# Tuning a minibinder against a Holdemania phage holin

The target, a phage holin from Holdemania: MLEFISTHIMEFGWTCIVGILAMLYKTIQKNFKKVLADNQNMKFGVQAVLHDRLIQKCTYIIQRGHVTTDDLDELEELNKPYKALGGNGTVKTALEKVKQLPLK

The starting design, a 91-residue minibinder: SLEIIIKMIEFDLKITAIIIEILEKQLEELEEIEKALKNQKGPKSKNIKKNIKEVKKNKKMVRILIKALKAYYRINKRLLKRVKKEAAKRQ

In silico complex, binder last:
Amino acid sequence: MLEFISTHIMEFGWTCIVGILAMLYKTIQKNFKKVLADNQNMKFGVQAVLHDRLIQKCTYIIQRGHVTTDDLDELEELNKPYKALGGNGTVKTALEKVKQLPLK
Amino acid sequence: SLEIIIKMIEFDLKITAIIIEILEKQLEELEEIEKALKNQKGPKSKNIKKNIKEVKKNKKMVRILIKALKAYYRINKRLLKRVKKEAAKRQ
């Protein structure tokens, strides 16, 4: 049951993330010169990718019911640049929930 | 379904690496633009000073984007190794 639900969430999450990255890639390939002038769209796109990846990872850890030091290190490695790009809100709440889980 | 997840992560890694390479080229171009603006002869006008400030702001943003995507790449590459190991166990 849990493994089946977790697999479907992971497939949906990765599909969304890959779709966003493919759109960014197509934008860059089609109009490379304009990417120099469009740093703000790149900022928002990378924020969205990091947001979804962080939420996906936190959701998996919460459903698993425990957290490891490797999980926390990986979450921080993603969250630090996410915050530098102006990310906030829902990811902070998910990280707080993960930090309250039993450490294994 | 682990095979589908593996293929999606592999594609994600490929695209991420290409975006990083493009951003690194963008950073090089911004460095050359900044050098050209700073090397203009004579007193620096208000417009030149503004353009230098904008180039520095853009360089900072591109550096943050590269660092973010490199961290994203590393985490996903580690995940790919774990998922491949799990898939091998199930065979």
């Amino acid at each position: 049951m849990l493994e089946f639900i977790s697999t479907h969430i992971m497939e949906f999450g990765w599909t969304c993330i890959v779709g966003i990255l493919a759109m960014l890639y197509k934008t860059i390939q089609k109009n490379f010169k304009k990417v120099l002038a469009d740093n703000q769209n790149m900022k928002f796109g990378v924020q969205a990718v990091l947001h979804d990846r962080l939420i996906q990872k936190c959701t998996y850890i919460i459903q698993r019911g425990h957290v490891t030091t490797d999980d926390l290190d990986e979450l921080e490695e993603l969250n630090k640049p996410y915050k530098a790009l102006g990310g906030n809100g829902t990811v902070k709440t998910a990280l707080e929930k993960v930090k309250q889980l039993p450490l294994k | 379904s682990l095979e589908i997840i593996i293929k999606m992560i592999e594609f994600d890694l490929k695209i991420t690496a290409i975006i990083i390479e493009i951003l690194e080229k963008q950073l090089e171009e911004l460095e050359e633009i900044e050098k050209a603006l700073k090397n203009q002869k004579g007193p620096k006008s208000k417009n030149i000073k503004k353009n230098i400030k904008e180039v520095k702001k853009n360089k900072k943003m591109v550096r943050i984007l590269i660092k973010a995507l490199k961290a994203y790449y590393r985490i996903n590459k580690r995940l790919l190794k774990r998922v491949k190991k799990e898939a091998a166990k199930r065979q």

The site is helical, with hydrophobic target residues such as Phe32, Val46 and Leu85 alongside charged ones such as Arg53, Glu74 and Glu77. The binder meets it with two helices. Structures and outcomes alike are computed, so every verdict on binding is a prediction from a modelled interface, not a measurement.

Each step changes the best binder so far, called the current lead. Residues belong to the binder unless marked as the target's.

## 1. Position 58

Asn58, in helix 2, hydrogen-bonds to target Asn39. Could changing asparagine 58 to aspartate strengthen binding?

Result: No, predicted binding falls sharply, and no reliable pose emerges. Aspartate adds a charge and cannot donate a hydrogen bond, which may spoil the pairing.

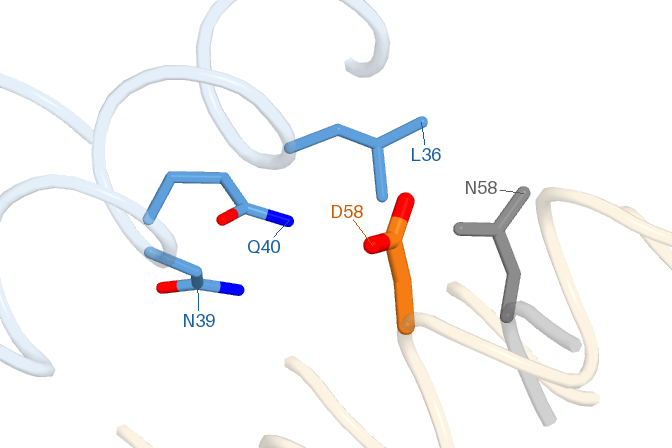
Asparagine 58 to aspartate near target Leu36, Asn39 and Gln40, with the old side chain gray, the new one orange and target residues blue. In every panel, a dashed line is a polar contact in that particular model; only those that persist from model to model count as bonds in the text.

## 2. Positions 74 and 75

In helix 2, Arg74 grazes target Glu77, and Ile75 rests on target Glu74, Glu77 and Leu78. Where does changing arginine 74 to tyrosine and isoleucine 75 to lysine leave the design?

Result: Far below the current lead in predicted binding, without a dependable pose. Lost charge at 74 or poorer hydrophobic packing at 75 could be responsible.

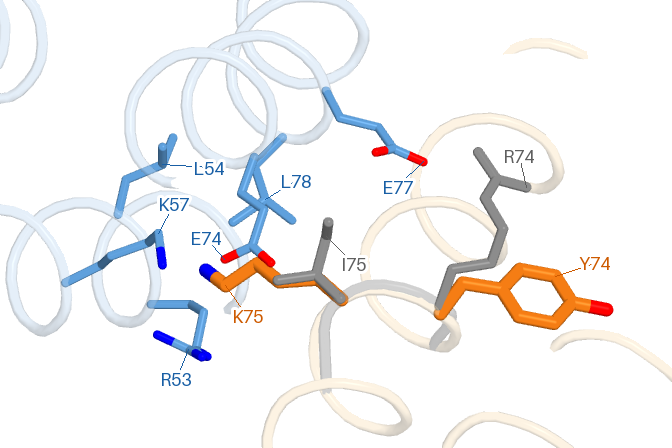
Arginine 74 to tyrosine and isoleucine 75 to lysine, overlaid on the earlier pose near target Glu74, Glu77 and Leu78.

## 3. Position 72

Tyr72, in helix 2, sits among target Leu21, Val49, Leu50, Arg53 and Leu78. Can changing tyrosine 72 to tryptophan be considered beneficial?

Result: No, it is predicted to be very harmful. The binder's placement becomes uncertain, perhaps because the larger ring fits poorly.

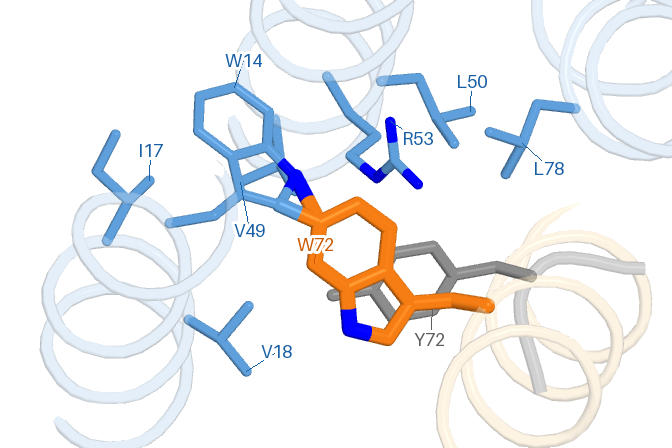
Tyrosine 72 to tryptophan near target Val49, Leu50, Arg53 and Leu78.

## 4. Positions 72 and 75

Tyr72 and Ile75 both touch target Leu78, among other neighbours. Does changing tyrosine 72 to histidine and isoleucine 75 to arginine improve or worsen binding?

Result: It greatly worsens predicted binding, leaving no trustworthy pose. Both replacements are more polar, which may suit this partly hydrophobic patch badly.

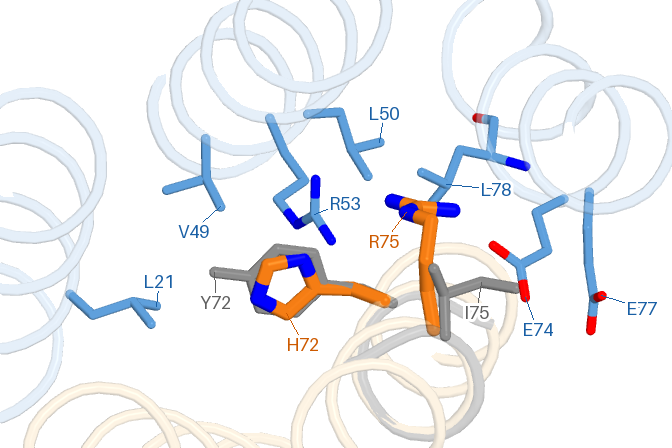
Tyrosine 72 to histidine and isoleucine 75 to arginine, overlaid on the earlier pose near target Arg53, Glu74 and Leu78.

## 5. Positions 51 and 65

In helix 2, Asn51 has no lasting contact, while Leu65 lies against target Met42, Val46 and Leu85. Should we expect a boost from changing asparagine 51 to glutamine and leucine 65 to methionine?

Result: Yes, a boost is predicted, and both changes enter the current lead. Met65 keeps those partners and adds target Lys43, although helix 1 loses contacts with target Thr15 and Leu21. Flexible methionine may fit better, but its effect is not isolated.

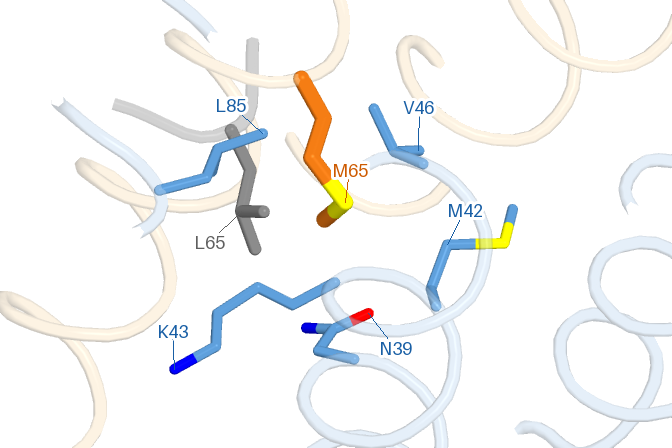
Leucine 65 to methionine near target Met42, Lys43, Val46 and Leu85.

## 6. Positions 2 and 5

In the current lead, Leu2 and Ile5 of helix 1 lack steady target contacts. Does changing leucine 2 to glutamate and isoleucine 5 to leucine improve binding?

Result: No, the prediction is roughly neutral, and neither is kept. The new residues also stay unengaged, which probably explains it.

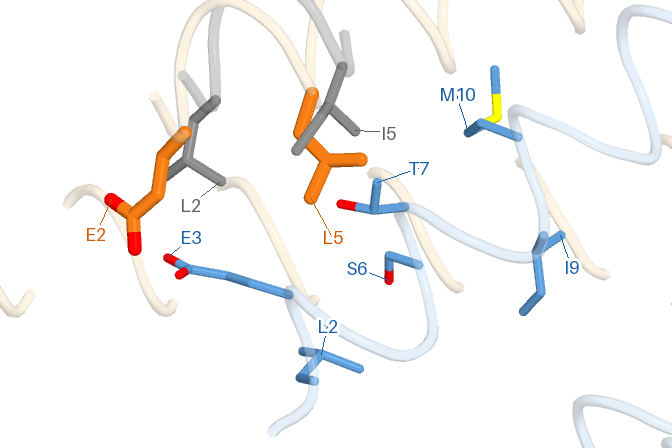
Leucine 2 to glutamate and isoleucine 5 to leucine, with target Glu3, Ser6 and Met10.

## 7. Positions 72 and 76

Tyr72 now leans on target Val49 and Arg53, while Asn76, one turn along, hydrogen-bonds to that arginine. Could changing tyrosine 72 to phenylalanine and asparagine 76 to valine strengthen binding?

Result: No, predicted binding drops steeply, with no convincing pose. Removing both hydroxyl and amide may deprive target Arg53 of polar partners.

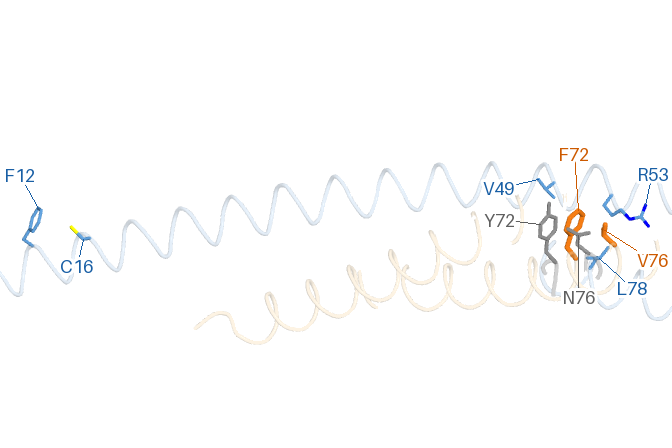
Tyrosine 72 to phenylalanine and asparagine 76 to valine near target Val49, Arg53 and Leu78.

## 8. Positions 68 and 71

In helix 2, Ala68 nestles against target Leu50 and Pro81, and Ala71 against target Glu77. Where does changing alanine 68 to arginine and alanine 71 to glycine leave the design?

Result: Below the current lead in predicted binding. The pose differs, and neither new residue holds a contact. Arginine may be too bulky, and glycine may loosen the helix.

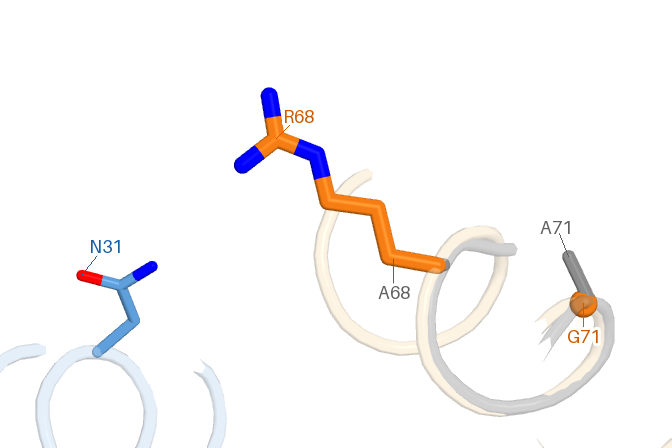
Alanine 68 to arginine and alanine 71 to glycine, with target Asn31 and the old binder overlaid on the new pose.

## 9. Position 4

Ile4, early in helix 1, has no regular target partner. Can changing isoleucine 4 to methionine be considered beneficial?

Result: No, it is predicted to be inconsequential and is not kept. Met4 finds no partner either.

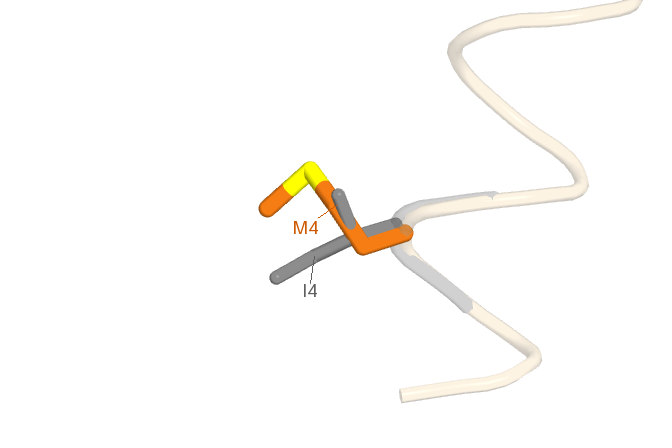
Isoleucine 4 to methionine, with the old binder overlaid on the new pose and no target residue nearby.

## 10. Position 29

Glu29, in helix 1, brushes target Val35. Does changing glutamate 29 to aspartate improve or worsen binding?

Result: Neither; predicted binding is level, and Glu29 stays. The shorter aspartate loses a contact that apparently contributes little in this pose.

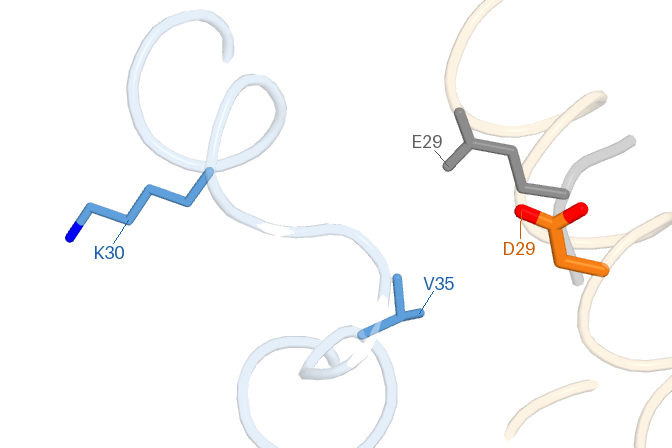
Glutamate 29 to aspartate, with target Lys30 and Val35.

## 11. Positions 9 and 65

Ile9, in helix 1, now lacks a steady contact, whereas Met65 touches target Met42, Lys43, Val46 and Leu85. Should we expect a boost from changing isoleucine 9 to phenylalanine and methionine 65 to serine?

Result: No, expect a large decline, with no reliable modelled pose. Small, polar serine probably leaves the hydrophobic patch unfilled, though Phe9 may contribute.

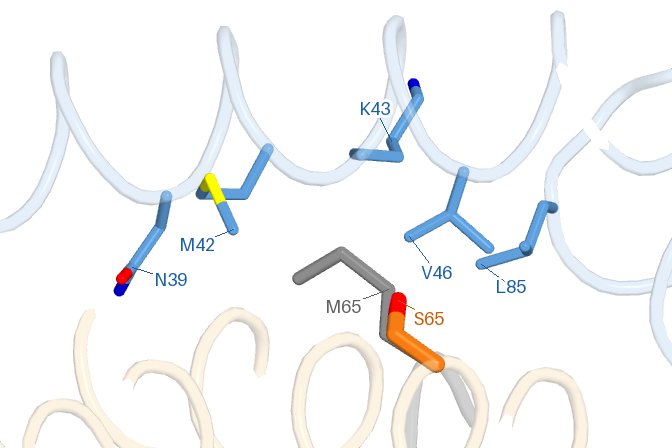
Methionine 65 to serine near target Met42, Lys43, Val46 and Leu85.

## 12. Position 19

Ile19, in helix 1, only skims target Leu24. Does changing isoleucine 19 to asparagine improve binding?

Result: Yes, predicted binding improves greatly, and Asn19 joins the current lead. The pose shifts: Asn19 grazes target Met42, Ile22 settles against that same methionine, and Ile33 gains target Asn31 and Val35. The benefit probably comes from this repositioning more than from asparagine's own light contact.

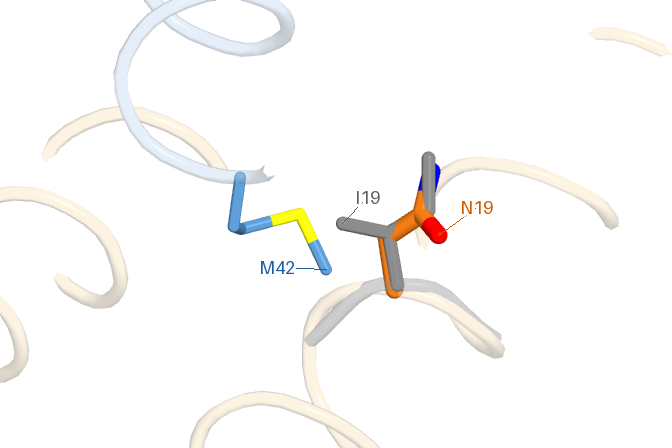
Isoleucine 19 to asparagine near target Met42, with the old binder overlaid on the new pose.

## 13. Positions 29 and 71

Glu29 now presses on target Val35, and Ala71 still meets target Glu77. Could changing glutamate 29 to serine and alanine 71 to methionine strengthen binding?

Result: No, predicted binding is much weaker. Ser29 scarcely reaches target Val35, and although Met71 touches target Glu77, Arg74 loses its salt bridge to that glutamate. Either loss could matter.

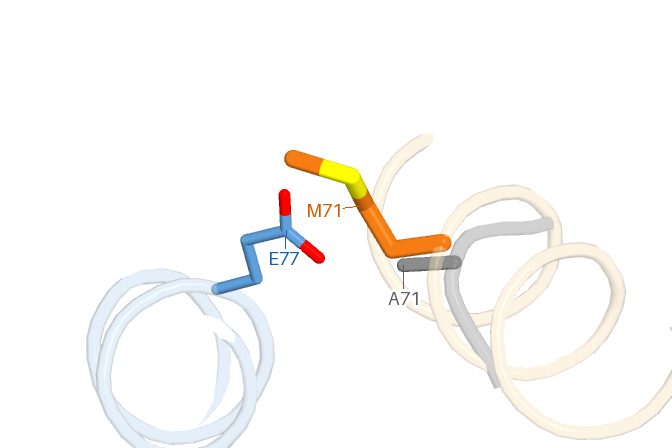
Alanine 71 to methionine beside target Glu77.

## 14. Position 54

Glu54, in helix 2, lies across target Phe32 and Leu36. Where does changing glutamate 54 to tryptophan leave the design?

Result: Below the current lead in predicted binding. Trp54 keeps only target Phe32, while Ile48 gains target Tyr25. The rigid ring may follow this surface less well than glutamate's flexible chain.

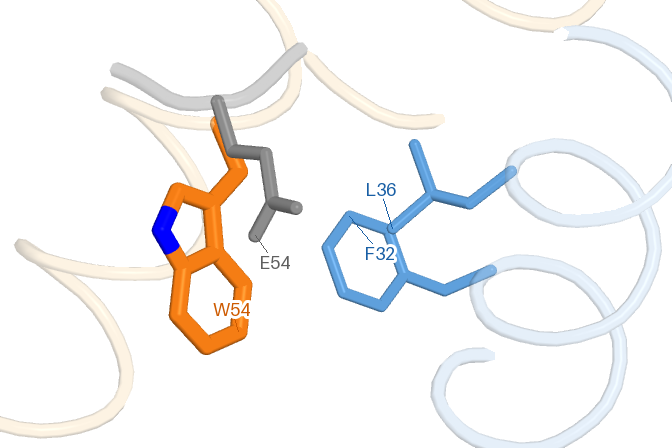
Glutamate 54 to tryptophan near target Phe32 and Leu36.

## 15. Positions 68 and 72

Ala68 touches target Leu50 and Pro81, and Tyr72 touches target Val49, Arg53 and Leu78. Can changing alanine 68 to asparagine and tyrosine 72 to methionine be considered beneficial?

Result: No, it is predicted to be strongly detrimental. Asn68 keeps alanine's partners, but Met72 trades target Arg53 for Leu50. Asn76 loses its hydrogen bond to that arginine, and Ile22 leaves target Met42. These losses seem to outweigh a new salt bridge from Asp12 to target Arg53 and contact between Gln26 and target Asn39.

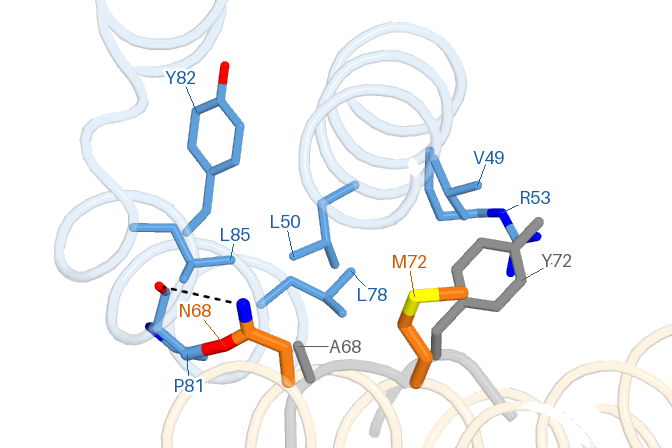
Alanine 68 to asparagine and tyrosine 72 to methionine near target Leu50, Arg53 and Pro81.

## 16. Positions 33 and 75

Ile33, in helix 1, meets target Asn31, Phe32 and Val35, while Ile75 meets target Glu74 and Leu78. Does changing isoleucine 33 to leucine and isoleucine 75 to valine improve or worsen binding?

Result: It improves predicted binding, and both changes enter the current lead. Leu33 retains only target Phe32, and Val75 keeps both partners. Arg78 gains packing against target Glu74, while Ile22 loses target Met42. Smaller valine may make room for Arg78, but neither change can be credited alone.

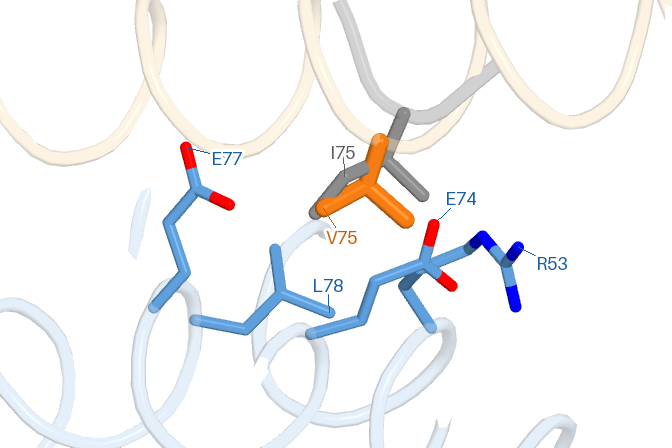
Isoleucine 75 to valine near target Glu74, Glu77 and Leu78.

## 17. Positions 41 and 67

Lys41, in the loop, has no stable contact, and Lys67, in helix 2, just reaches target Pro81. Should we expect a boost from changing lysine 41 to proline and lysine 67 to aspartate?

Result: No, expect little difference, and neither is kept. Both positions remain peripheral, which may explain this, although Ile64 gains target Pro81.

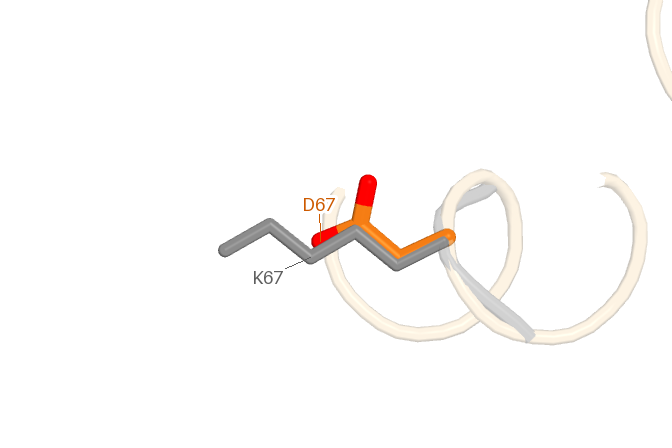
Lysine 67 to aspartate, with no target residue close enough to draw.

## 18. Positions 42 and 64

Gly42, in the loop, has no steady partner, while Ile64, in helix 2, rests on target Ala84 and Leu85. Does changing glycine 42 to methionine and isoleucine 64 to threonine improve binding?

Result: No, the prediction is roughly neutral, and the current lead stands. Thr64 keeps both partners, and binder Met42 and Lys41 reach target Leu21, so added contacts need not bring a gain.

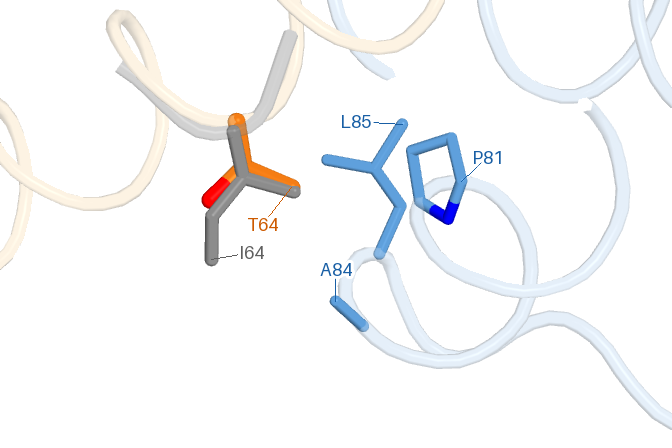
Isoleucine 64 to threonine near target Pro81, Ala84 and Leu85.

## 19. Position 12

Asp12, in helix 1, has no persistent target contact in the current lead. Could changing aspartate 12 to alanine strengthen binding?

Result: No, predicted binding weakens, so Asp12 stays. Ala12 is equally unengaged, and the contacts do not explain the decline.

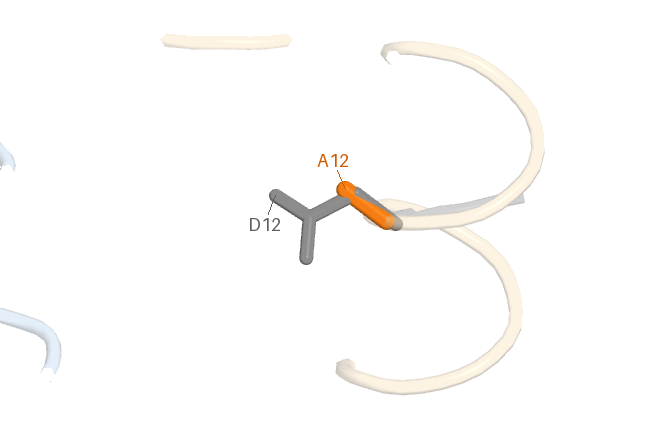
Aspartate 12 to alanine, with no target residue close enough to draw.

## What this target wants

The best design overall comes from step 16: SLEIIIKMIEFDLKITAINIEILEKQLEELEELEKALKNQKGPKSKNIKKQIKEVKKNKKMVRIMIKALKAYYRVNKRLLKRVKKEAAKRQ

It carries Asn19, Leu33, Gln51, Met65 and Val75. Its interface is modelled with confidence, and its predicted binding is far better than the starting design's.

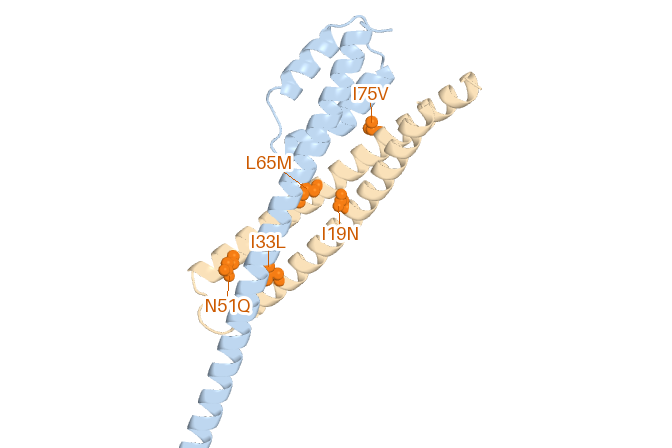
The final complex, with the target pale blue, the binder pale orange and side chains that differ from the start as orange spheres.

The predictions favor an interface carried mainly by helix 2. At its centre are hydrophobic Met65 against target Met42, Val46 and Leu85, small alanines at 68 and 71, and Tyr72 against target Val49 and Arg53. Beyond them, compact Val75 meets target Leu78, Asn76 hydrogen-bonds to target Arg53, and Arg74, Arg78 and Arg82 form salt bridges with the target's Glu74 and Glu77 patch.

Elsewhere, they favor covering target Phe32 with Leu33, Gln51, Glu54 and Val55, with Gln51 also hydrogen-bonding to target Gln29. Neutral asparagine is favored at 19, beside target Met42, and at 58, beside target Leu36.

The predictions argue against aspartate at 58, tryptophan at 54 or 72, and alanine at 12. Less directly, paired changes warn against serine at 65, larger residues at 68, other replacements for Tyr72, and positive charge at 75.